# A nanobody against a Tox-ART-HYD1 domain, substitution by substitution

A phenylalanine sits on a strand of this Tox-ART-HYD1 domain-containing protein, between a helix and a loop in the folded site, and the starting nanobody laid its CDR3 across it. Every structure and outcome here was computed rather than measured, so effects on binding are predictions.

The target: MIVYHYTSEKAYNQIMRTREFYPSFFSTALDAAYGEGWYFTDLPPSSSDKELYQLWGQPVPERVKRYLMFDIDESLLQNTRTHVYRLPLETIEGRILKLNLRYTLQRRIVIRFIEGGER

The starting nanobody: QVQLVESGGGLVQAGGSLRLSCAASGSIFSTSDLGWYRQAPGKQRELVAAITSDGKTEYADSVKGRFTISRDNAKNTVYLQMNSLKPGDTAVYYCNLEHKRGVKFRIYWGQGTQVTVSS

Computed backbone of the complex, before any changes:
Amino acid sequence: MIVYHYTSEKAYNQIMRTREFYPSFFSTALDAAYGEGWYFTDLPPSSSDKELYQLWGQPVPERVKRYLMFDIDESLLQNTRTHVYRLPLETIEGRILKLNLRYTLQRRIVIRFIEGGER
Amino acid sequence: QVQLVESGGGLVQAGGSLRLSCAASGSIFSTSDLGWYRQAPGKQRELVAAITSDGKTEYADSVKGRFTISRDNAKNTVYLQMNSLKPGDTAVYYCNLEHKRGVKFRIYWGQGTQVTVSS
Repeated sequence: MIVYHYTSEKAYNQIMRTREFYPSFFSTALDAAYGEGWYFTDLPPSSSDKELYQLWGQPVPERVKRYLMFDIDESLLQNTRTHVYRLPLETIEGRILKLNLRYTLQRRIVIRFIEGGER
Repeated sequence: QVQLVESGGGLVQAGGSLRLSCAASGSIFSTSDLGWYRQAPGKQRELVAAITSDGKTEYADSVKGRFTISRDNAKNTVYLQMNSLKPGDTAVYYCNLEHKRGVKFRIYWGQGTQVTVSS
């Protein structure tokens, strides 16, 4: 499925320089129950700021300036709440998601980075 | 958008040579960074060689001195000259194209070509 990670200009520039996407928590207490991992939404960059802010339950203008777009097999994603998906930390050997790799399972591509950009 | 098509793979005896080609469609080849990756059965994909739009090259330690990456911008084609091949070089070889314009960053992949090195 096509999923997006929204982030700041600073974090985006660091990820683009290193090609390394480190795991994190989402910012709400509800996501804390699921733990560290890579958090995504199915809400595209064409979504309004209001729609995206609902993911945090508050306005977060600095956290929605840049996006990373992935195609991830749904079977790897945990739907933690409406529009929020977690890739579990153990899914990626070495705990760092590398943008310049395609991850395979039984010779099938299950994770790939597509593009990054601004909204 | 951009399609990448690898060719030149096949079966070769240890110590032999192959030349891989990857032809790109579209107009962004000359401003993009190109790379060759390989994936052996049961392993994750690894970088083999890369060449920047300004011609700087990088090689994996395991292929230095044996493999040469080159590009022909007039033909929209990147090459991998593989000499002194070893059974450990057996893999599917993929080309990729990384394009950056301002903040936007996108990665394209070819379908792969099989290289088999017999002992």

Numbering runs sequentially along each chain, not by an antibody scheme. In the starting model, CDR3 formed backbone hydrogen bonds with the target's Ile114 and Gly116, beside that phenylalanine, Phe113. The nanobody's framework met the target from Asn100 to Thr104. Each round modified the best design so far, called the reference.

## Round 1: V103F

V103F underperformed badly in silico. The binder's Val103 had rested against the target's Glu118 and made a backbone hydrogen bond with Tyr12. With phenylalanine, no reliable complex emerged, perhaps because the ring was too bulky.

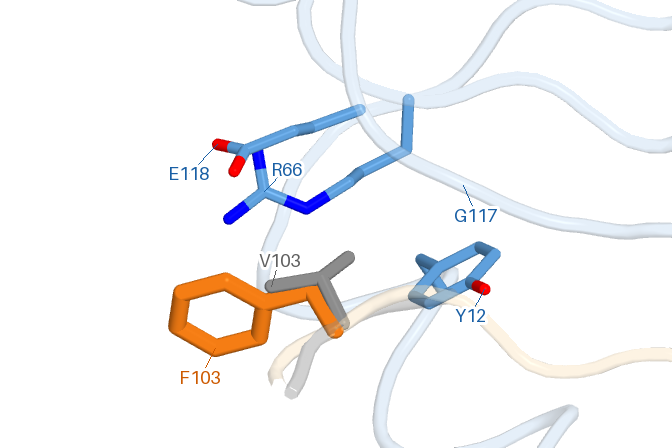
V103F near the target's Tyr12 and Glu118, with the old side chain gray, the new one orange and target residues blue. Dashes in these pictures mark polar contacts in a single prediction; the description keeps to bonds found in a majority of the models.

## Round 2: F105Y and I107V

Together, F105Y and I107V were expected to hurt severely. The binder's Phe105 had lain against the target's Met16, Arg19 and Phe113, and Ile107 against Asn100 and Phe113. The variant could not be placed with confidence. Either an added hydroxyl or a lost methyl might have disturbed this largely nonpolar patch.

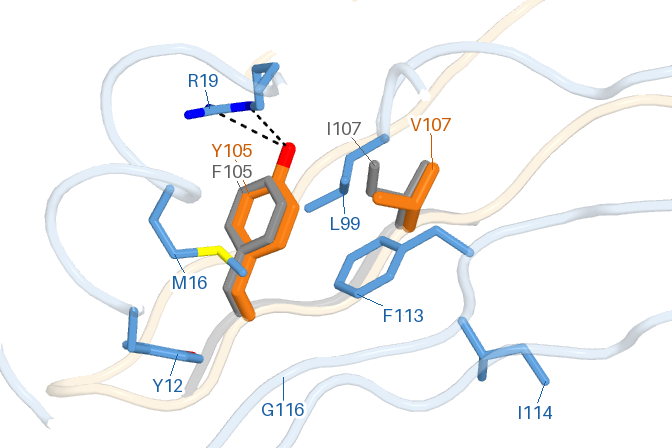
F105Y and I107V with the target's Met16, Arg19 and Phe113.

## Round 3: V103N and K104R

V103N with K104R fell far below the reference in silico, leaving the binding mode uncertain. Arginine could in principle have kept the binder's Lys104 salt bridge to the target's Glu115, while asparagine made position 103 polar. Their effects could not be separated.

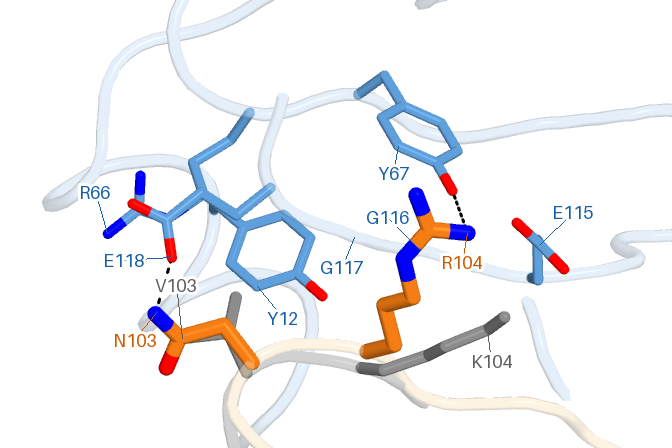
V103N and K104R near the target's Tyr12, Glu115 and Glu118.

## Round 4: F105L and R106Y

A large predicted loss followed F105L and R106Y. The binder's Arg106 had touched the target's Ile114 and formed a salt bridge with Glu115. This pair removed that charge along with the neighboring aromatic ring, and no convincing complex formed.

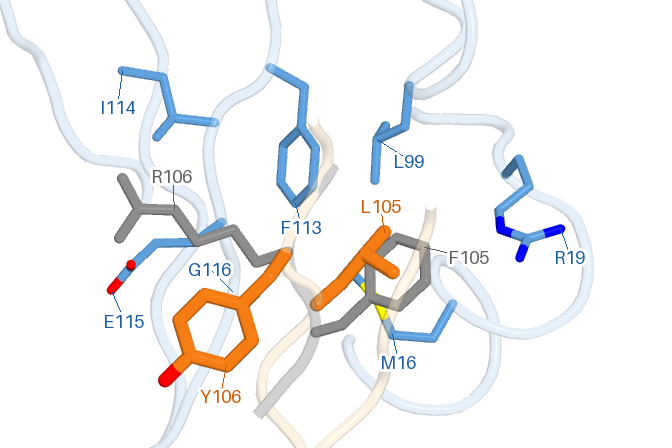
F105L and R106Y overlaid on the earlier pose, near the target's Met16, Phe113 and Glu115.

## Round 5: F105A and R106A

The double substitution F105A and R106A underperformed heavily in silico. Alanines could supply neither the ring against the target's Phe113 nor the charge facing Glu115. The model settled on no dependable arrangement, suggesting that backbone pairing alone was insufficient.

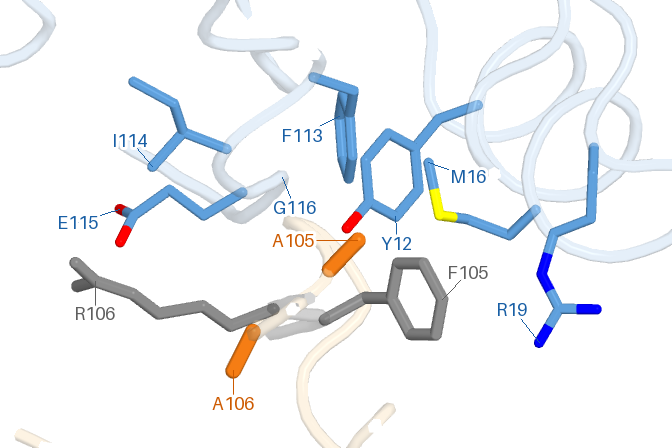
F105A and R106A overlaid on the earlier pose, near the target's Phe113 and Glu115.

## Round 6: E98D and K104Q

E98D plus K104Q was expected to hurt greatly. Both positions had formed salt bridges, the binder's Glu98 with the target's Arg19 and its Lys104 with Glu115. One side chain became shorter and the other neutral, and docking became unreliable.

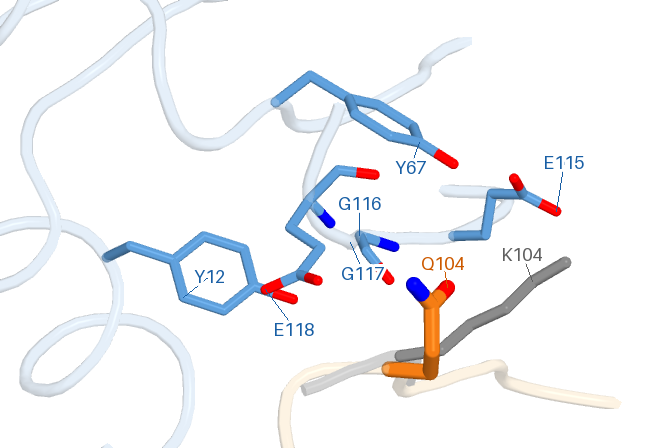
K104Q near the target's Tyr12 and Glu115.

## Round 7: V103L

V103L also underperformed by a wide margin in silico. Leucine is only one carbon larger than valine, yet gave no trustworthy complex. As with phenylalanine, the space by the target's Tyr12 and Glu118 seemed unsuited to a longer side chain.

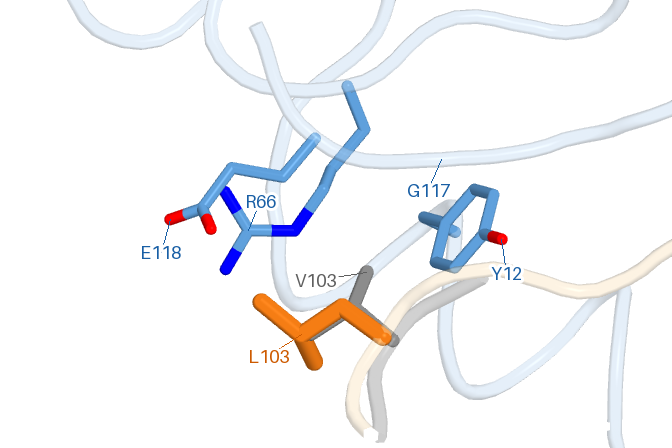
V103L near the target's Tyr12, Arg66 and Glu118.

## Round 8: D33Q

D33Q left the computed result essentially unchanged. Neither aspartate nor glutamine at this CDR1 position touched the target consistently, and the starting design remained the reference.

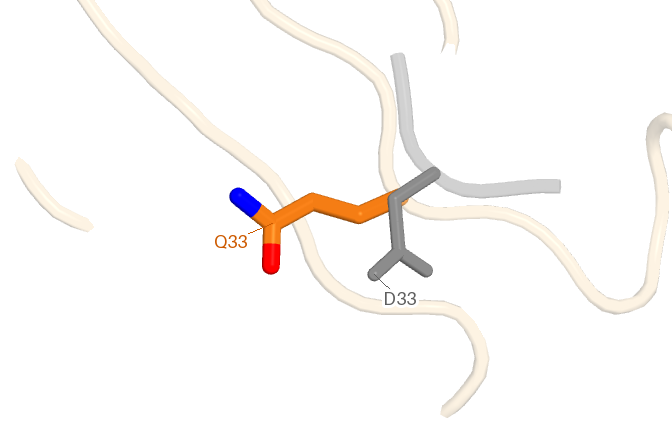
D33Q, with no target residue close enough to draw.

## Round 9: D33Q and F105W

Combining D33Q with F105W outperformed the reference in silico, and both were carried forward. The binder's Trp105 kept phenylalanine's contacts, including the backbone bond to the target's Gly116, and reached further to Ile15, Leu68 and Leu99. Its larger ring apparently filled a hydrophobic hollow more completely.

The binder's Gln33 now hydrogen-bonded to the target's Arg19, and Glu98 lay closer against that arginine. The binder's Lys100 settled onto the target's Met16 and bonded to its backbone, while Lys104 lost its salt bridge. Since D33Q alone had been neutral, tryptophan probably drove the gain, though glutamine may have contributed in its company.

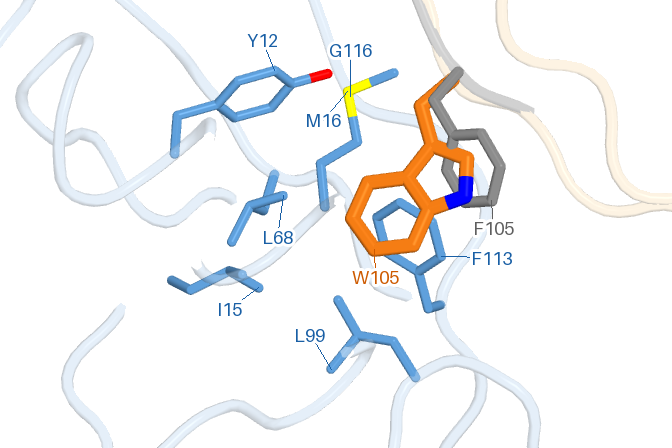
F105W among the target's Ile15, Met16, Leu68, Leu99 and Phe113.

## Round 10: K104Q and I107V

K104Q and I107V were jointly expected to hurt substantially, and the complex became uncertain. The binder's Lys104 only grazed the target by now, so suspicion fell on valine's shorter reach toward the target's Asn100 and Phe113. Neither substitution was tested alone.

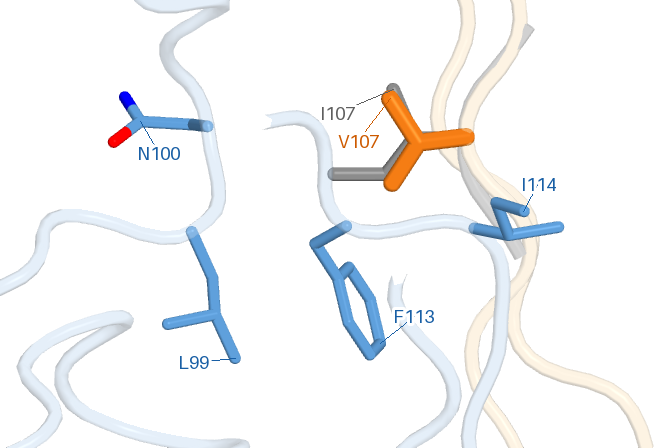
I107V overlaid on the earlier pose, near the target's Asn100 and Phe113.

## Round 11: G102D and R106Y

With G102D and R106Y, the design underperformed sharply in silico and had no credible docking. The binder's Gly102 had merely brushed the target's Met16, but may have given the loop useful flexibility. Tyrosine also removed the charge facing the target's Glu115.

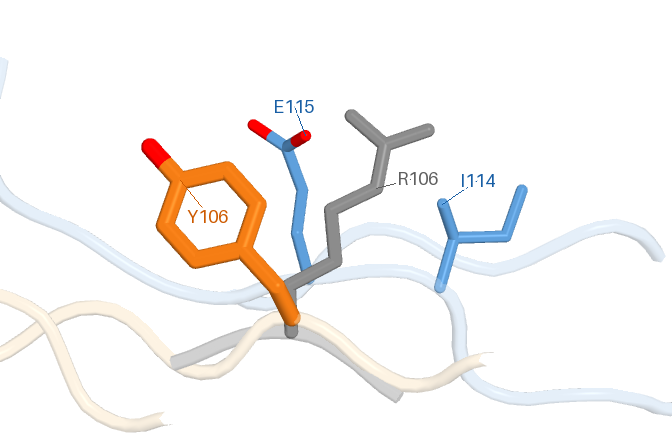
R106Y overlaid on the earlier pose, beside the target's Ile114 and Glu115.

## Round 12: E98V

E98V alone was expected to hurt a great deal. Valine could not replace the binder's Glu98 salt bridge to the target's Arg19, and no reliable complex remained. That pairing looked important, and the shorter aspartate of round 6 may also have served it poorly.

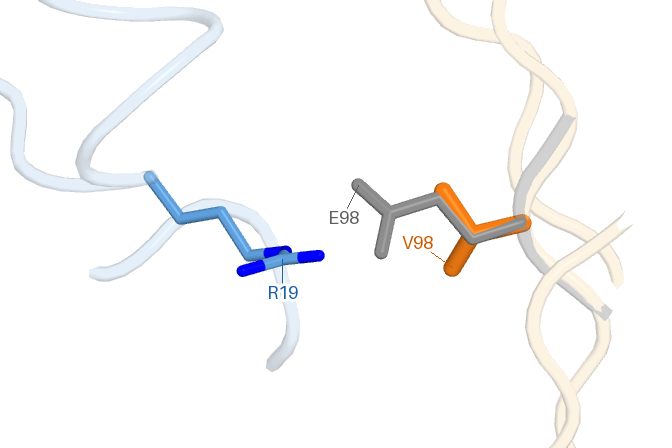
E98V overlaid on the earlier pose, beside the target's Arg19.

## Round 13: K100I

K100I strongly underperformed in silico. Isoleucine still touched the target's Met16 but could not make lysine's hydrogen bond to its backbone. Packing also faded between the binder's Glu98 and the target's Arg19, and between the binder's Ile107 and the target's Asn100. Lysine's bond apparently outweighed any repulsion from nearby Arg19.

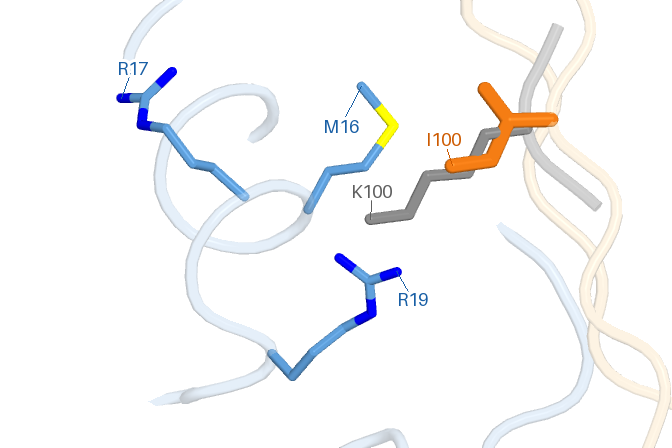
K100I near the target's Met16, Arg17 and Arg19.

## Round 14: K100I and W105F

Pairing K100I with W105F was likewise expected to hurt considerably. The binder's Ile100 scarcely reached the target, and Phe105 gave up the target's Ile15, Leu68 and Leu99. The binder's Lys104 regained its salt bridge with the target's Glu115, which evidently did not compensate.

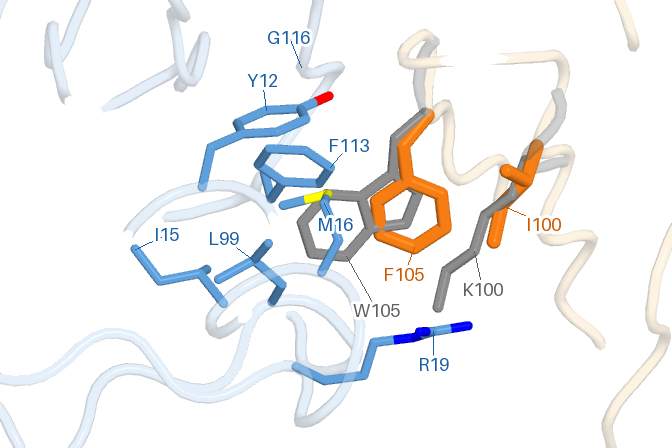
W105F and K100I with the target's Ile15, Met16, Arg19 and Phe113.

## Round 15: K100Y and R106Y

K100Y and R106Y produced another steep drop in silico, with no well-defined complex. The pair removed both the amine that bonded to the target's Met16 backbone and the charge that met Glu115. Either loss could have been responsible.

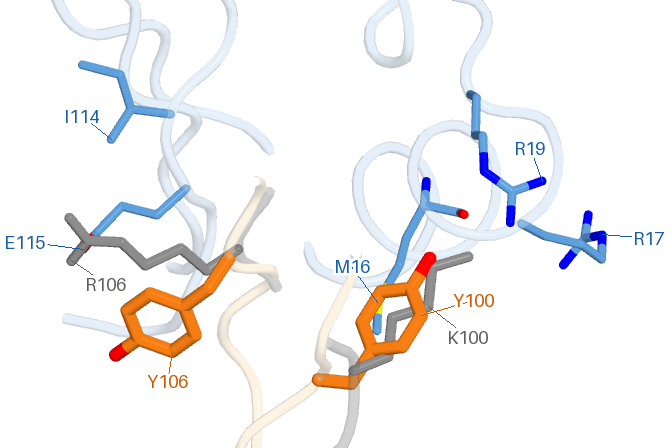
K100Y and R106Y overlaid on the earlier pose, near the target's Met16 and Glu115.

## Round 16: I107M

I107M outperformed the reference in silico and was kept. Like isoleucine, methionine lay against the target's Asn100 and Phe113 and maintained the backbone bond to Ile114. Those unchanged partners did not explain the gain, though a longer, unbranched side chain may have fitted more comfortably.

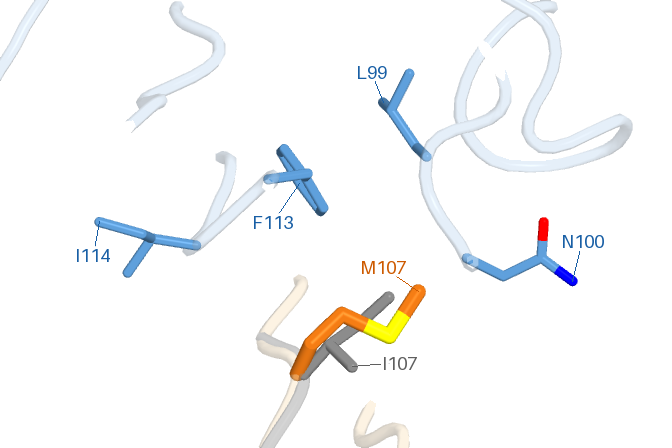
I107M beside the target's Leu99, Asn100, Phe113 and Ile114.

## Round 17: V103A and W105E

V103A with W105E was expected to hurt drastically, and the model could not place the nanobody securely. The binder's Trp105, by now also touching the target's Tyr12, gave way to a charge in a mostly hydrophobic hollow. That seemed the likelier cause, although trimming valine could have added to it.

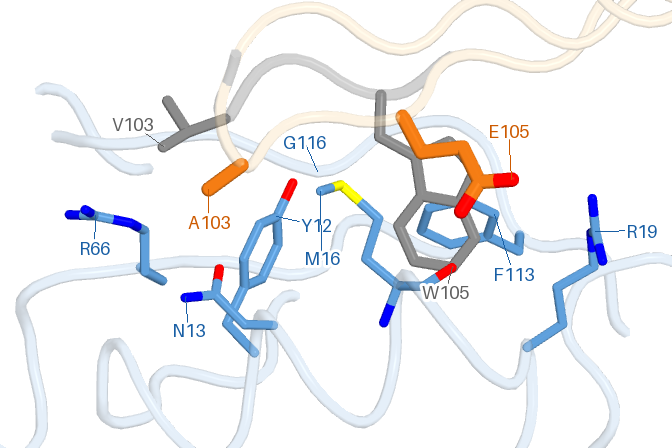
W105E and V103A overlaid on the earlier pose, near the target's Tyr12, Met16 and Phe113.

## Round 18: K104H

K104H performed on a par with the reference in silico and was not retained. Histidine, like lysine, only skimmed the target around Tyr12 and Gly116. The binder's Trp105 lost its contact with the target's Tyr12, at no clear cost.

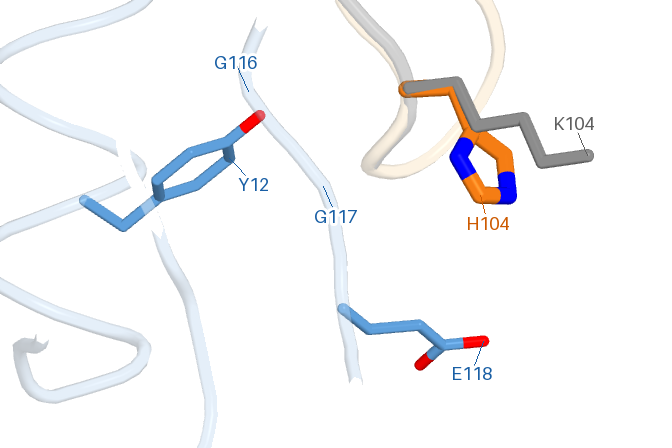
K104H near the target's Tyr12, Gly116 and Glu118.

## Round 19: R101S and V103P

R101S and V103P together were expected to help, and became the new reference. The binder's position 101 had no lasting target contact before or after. Its Pro103 preserved the backbone bond to the target's Tyr12 and the contact with Glu118, and added Arg66. A compact ring may have fitted and stiffened the loop, but neither substitution was isolated.

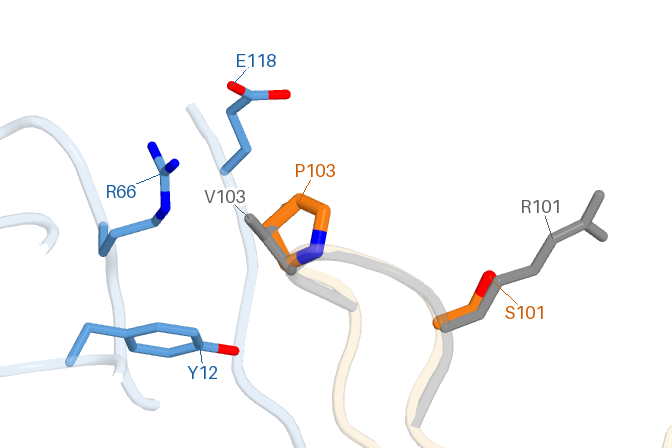
V103P and R101S, with the target's Tyr12, Arg66 and Glu118.

## What this target wants from a binder

The best design carried D33Q, R101S, V103P, F105W and I107M. It far outperformed the start in silico, with a confidently predicted interface.

The final nanobody: QVQLVESGGGLVQAGGSLRLSCAASGSIFSTSQLGWYRQAPGKQRELVAAITSDGKTEYADSVKGRFTISRDNAKNTVYLQMNSLKPGDTAVYYCNLEHKSGPKWRMYWGQGTQVTVSS

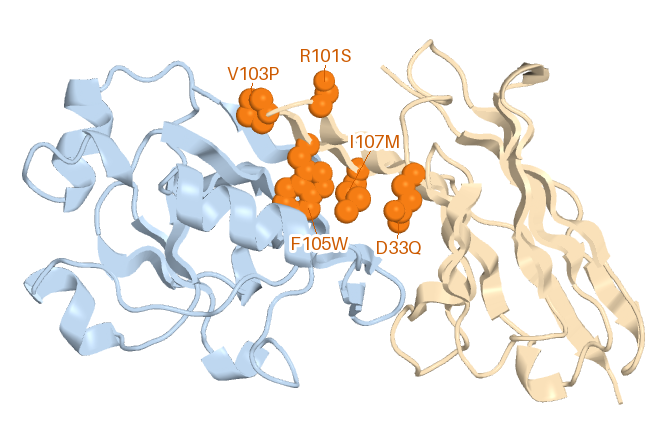
The final complex, with the target pale blue, the binder pale orange and side chains that differ from the start as orange spheres.

The predictions favored a CDR3 paired by its backbone with the target's Ile114 and Gly116. Binder position 105 did best with tryptophan, filling the hollow lined by the target's Ile15, Met16, Leu68, Leu99 and Phe113. Position 107 favored methionine over Phe113, and position 103 a compact proline or valine.

Around that core, the models favored the binder's Glu98 facing the target's Arg19, and its Lys100 bonding to the Met16 backbone. The binder's Arg106 facing the target's Glu115 looked worth keeping, though it was never changed alone. Framework residues Tyr37, Gln39, Arg45 and Trp109 met the target from Asn100 to Thr104 but went untested.

The clearest things to avoid were phenylalanine or leucine at binder position 103, and hydrophobic replacements for Glu98 or Lys100. Smaller or more polar residues at 105, and valine at 107, also fared poorly in the predictions, though only alongside other substitutions.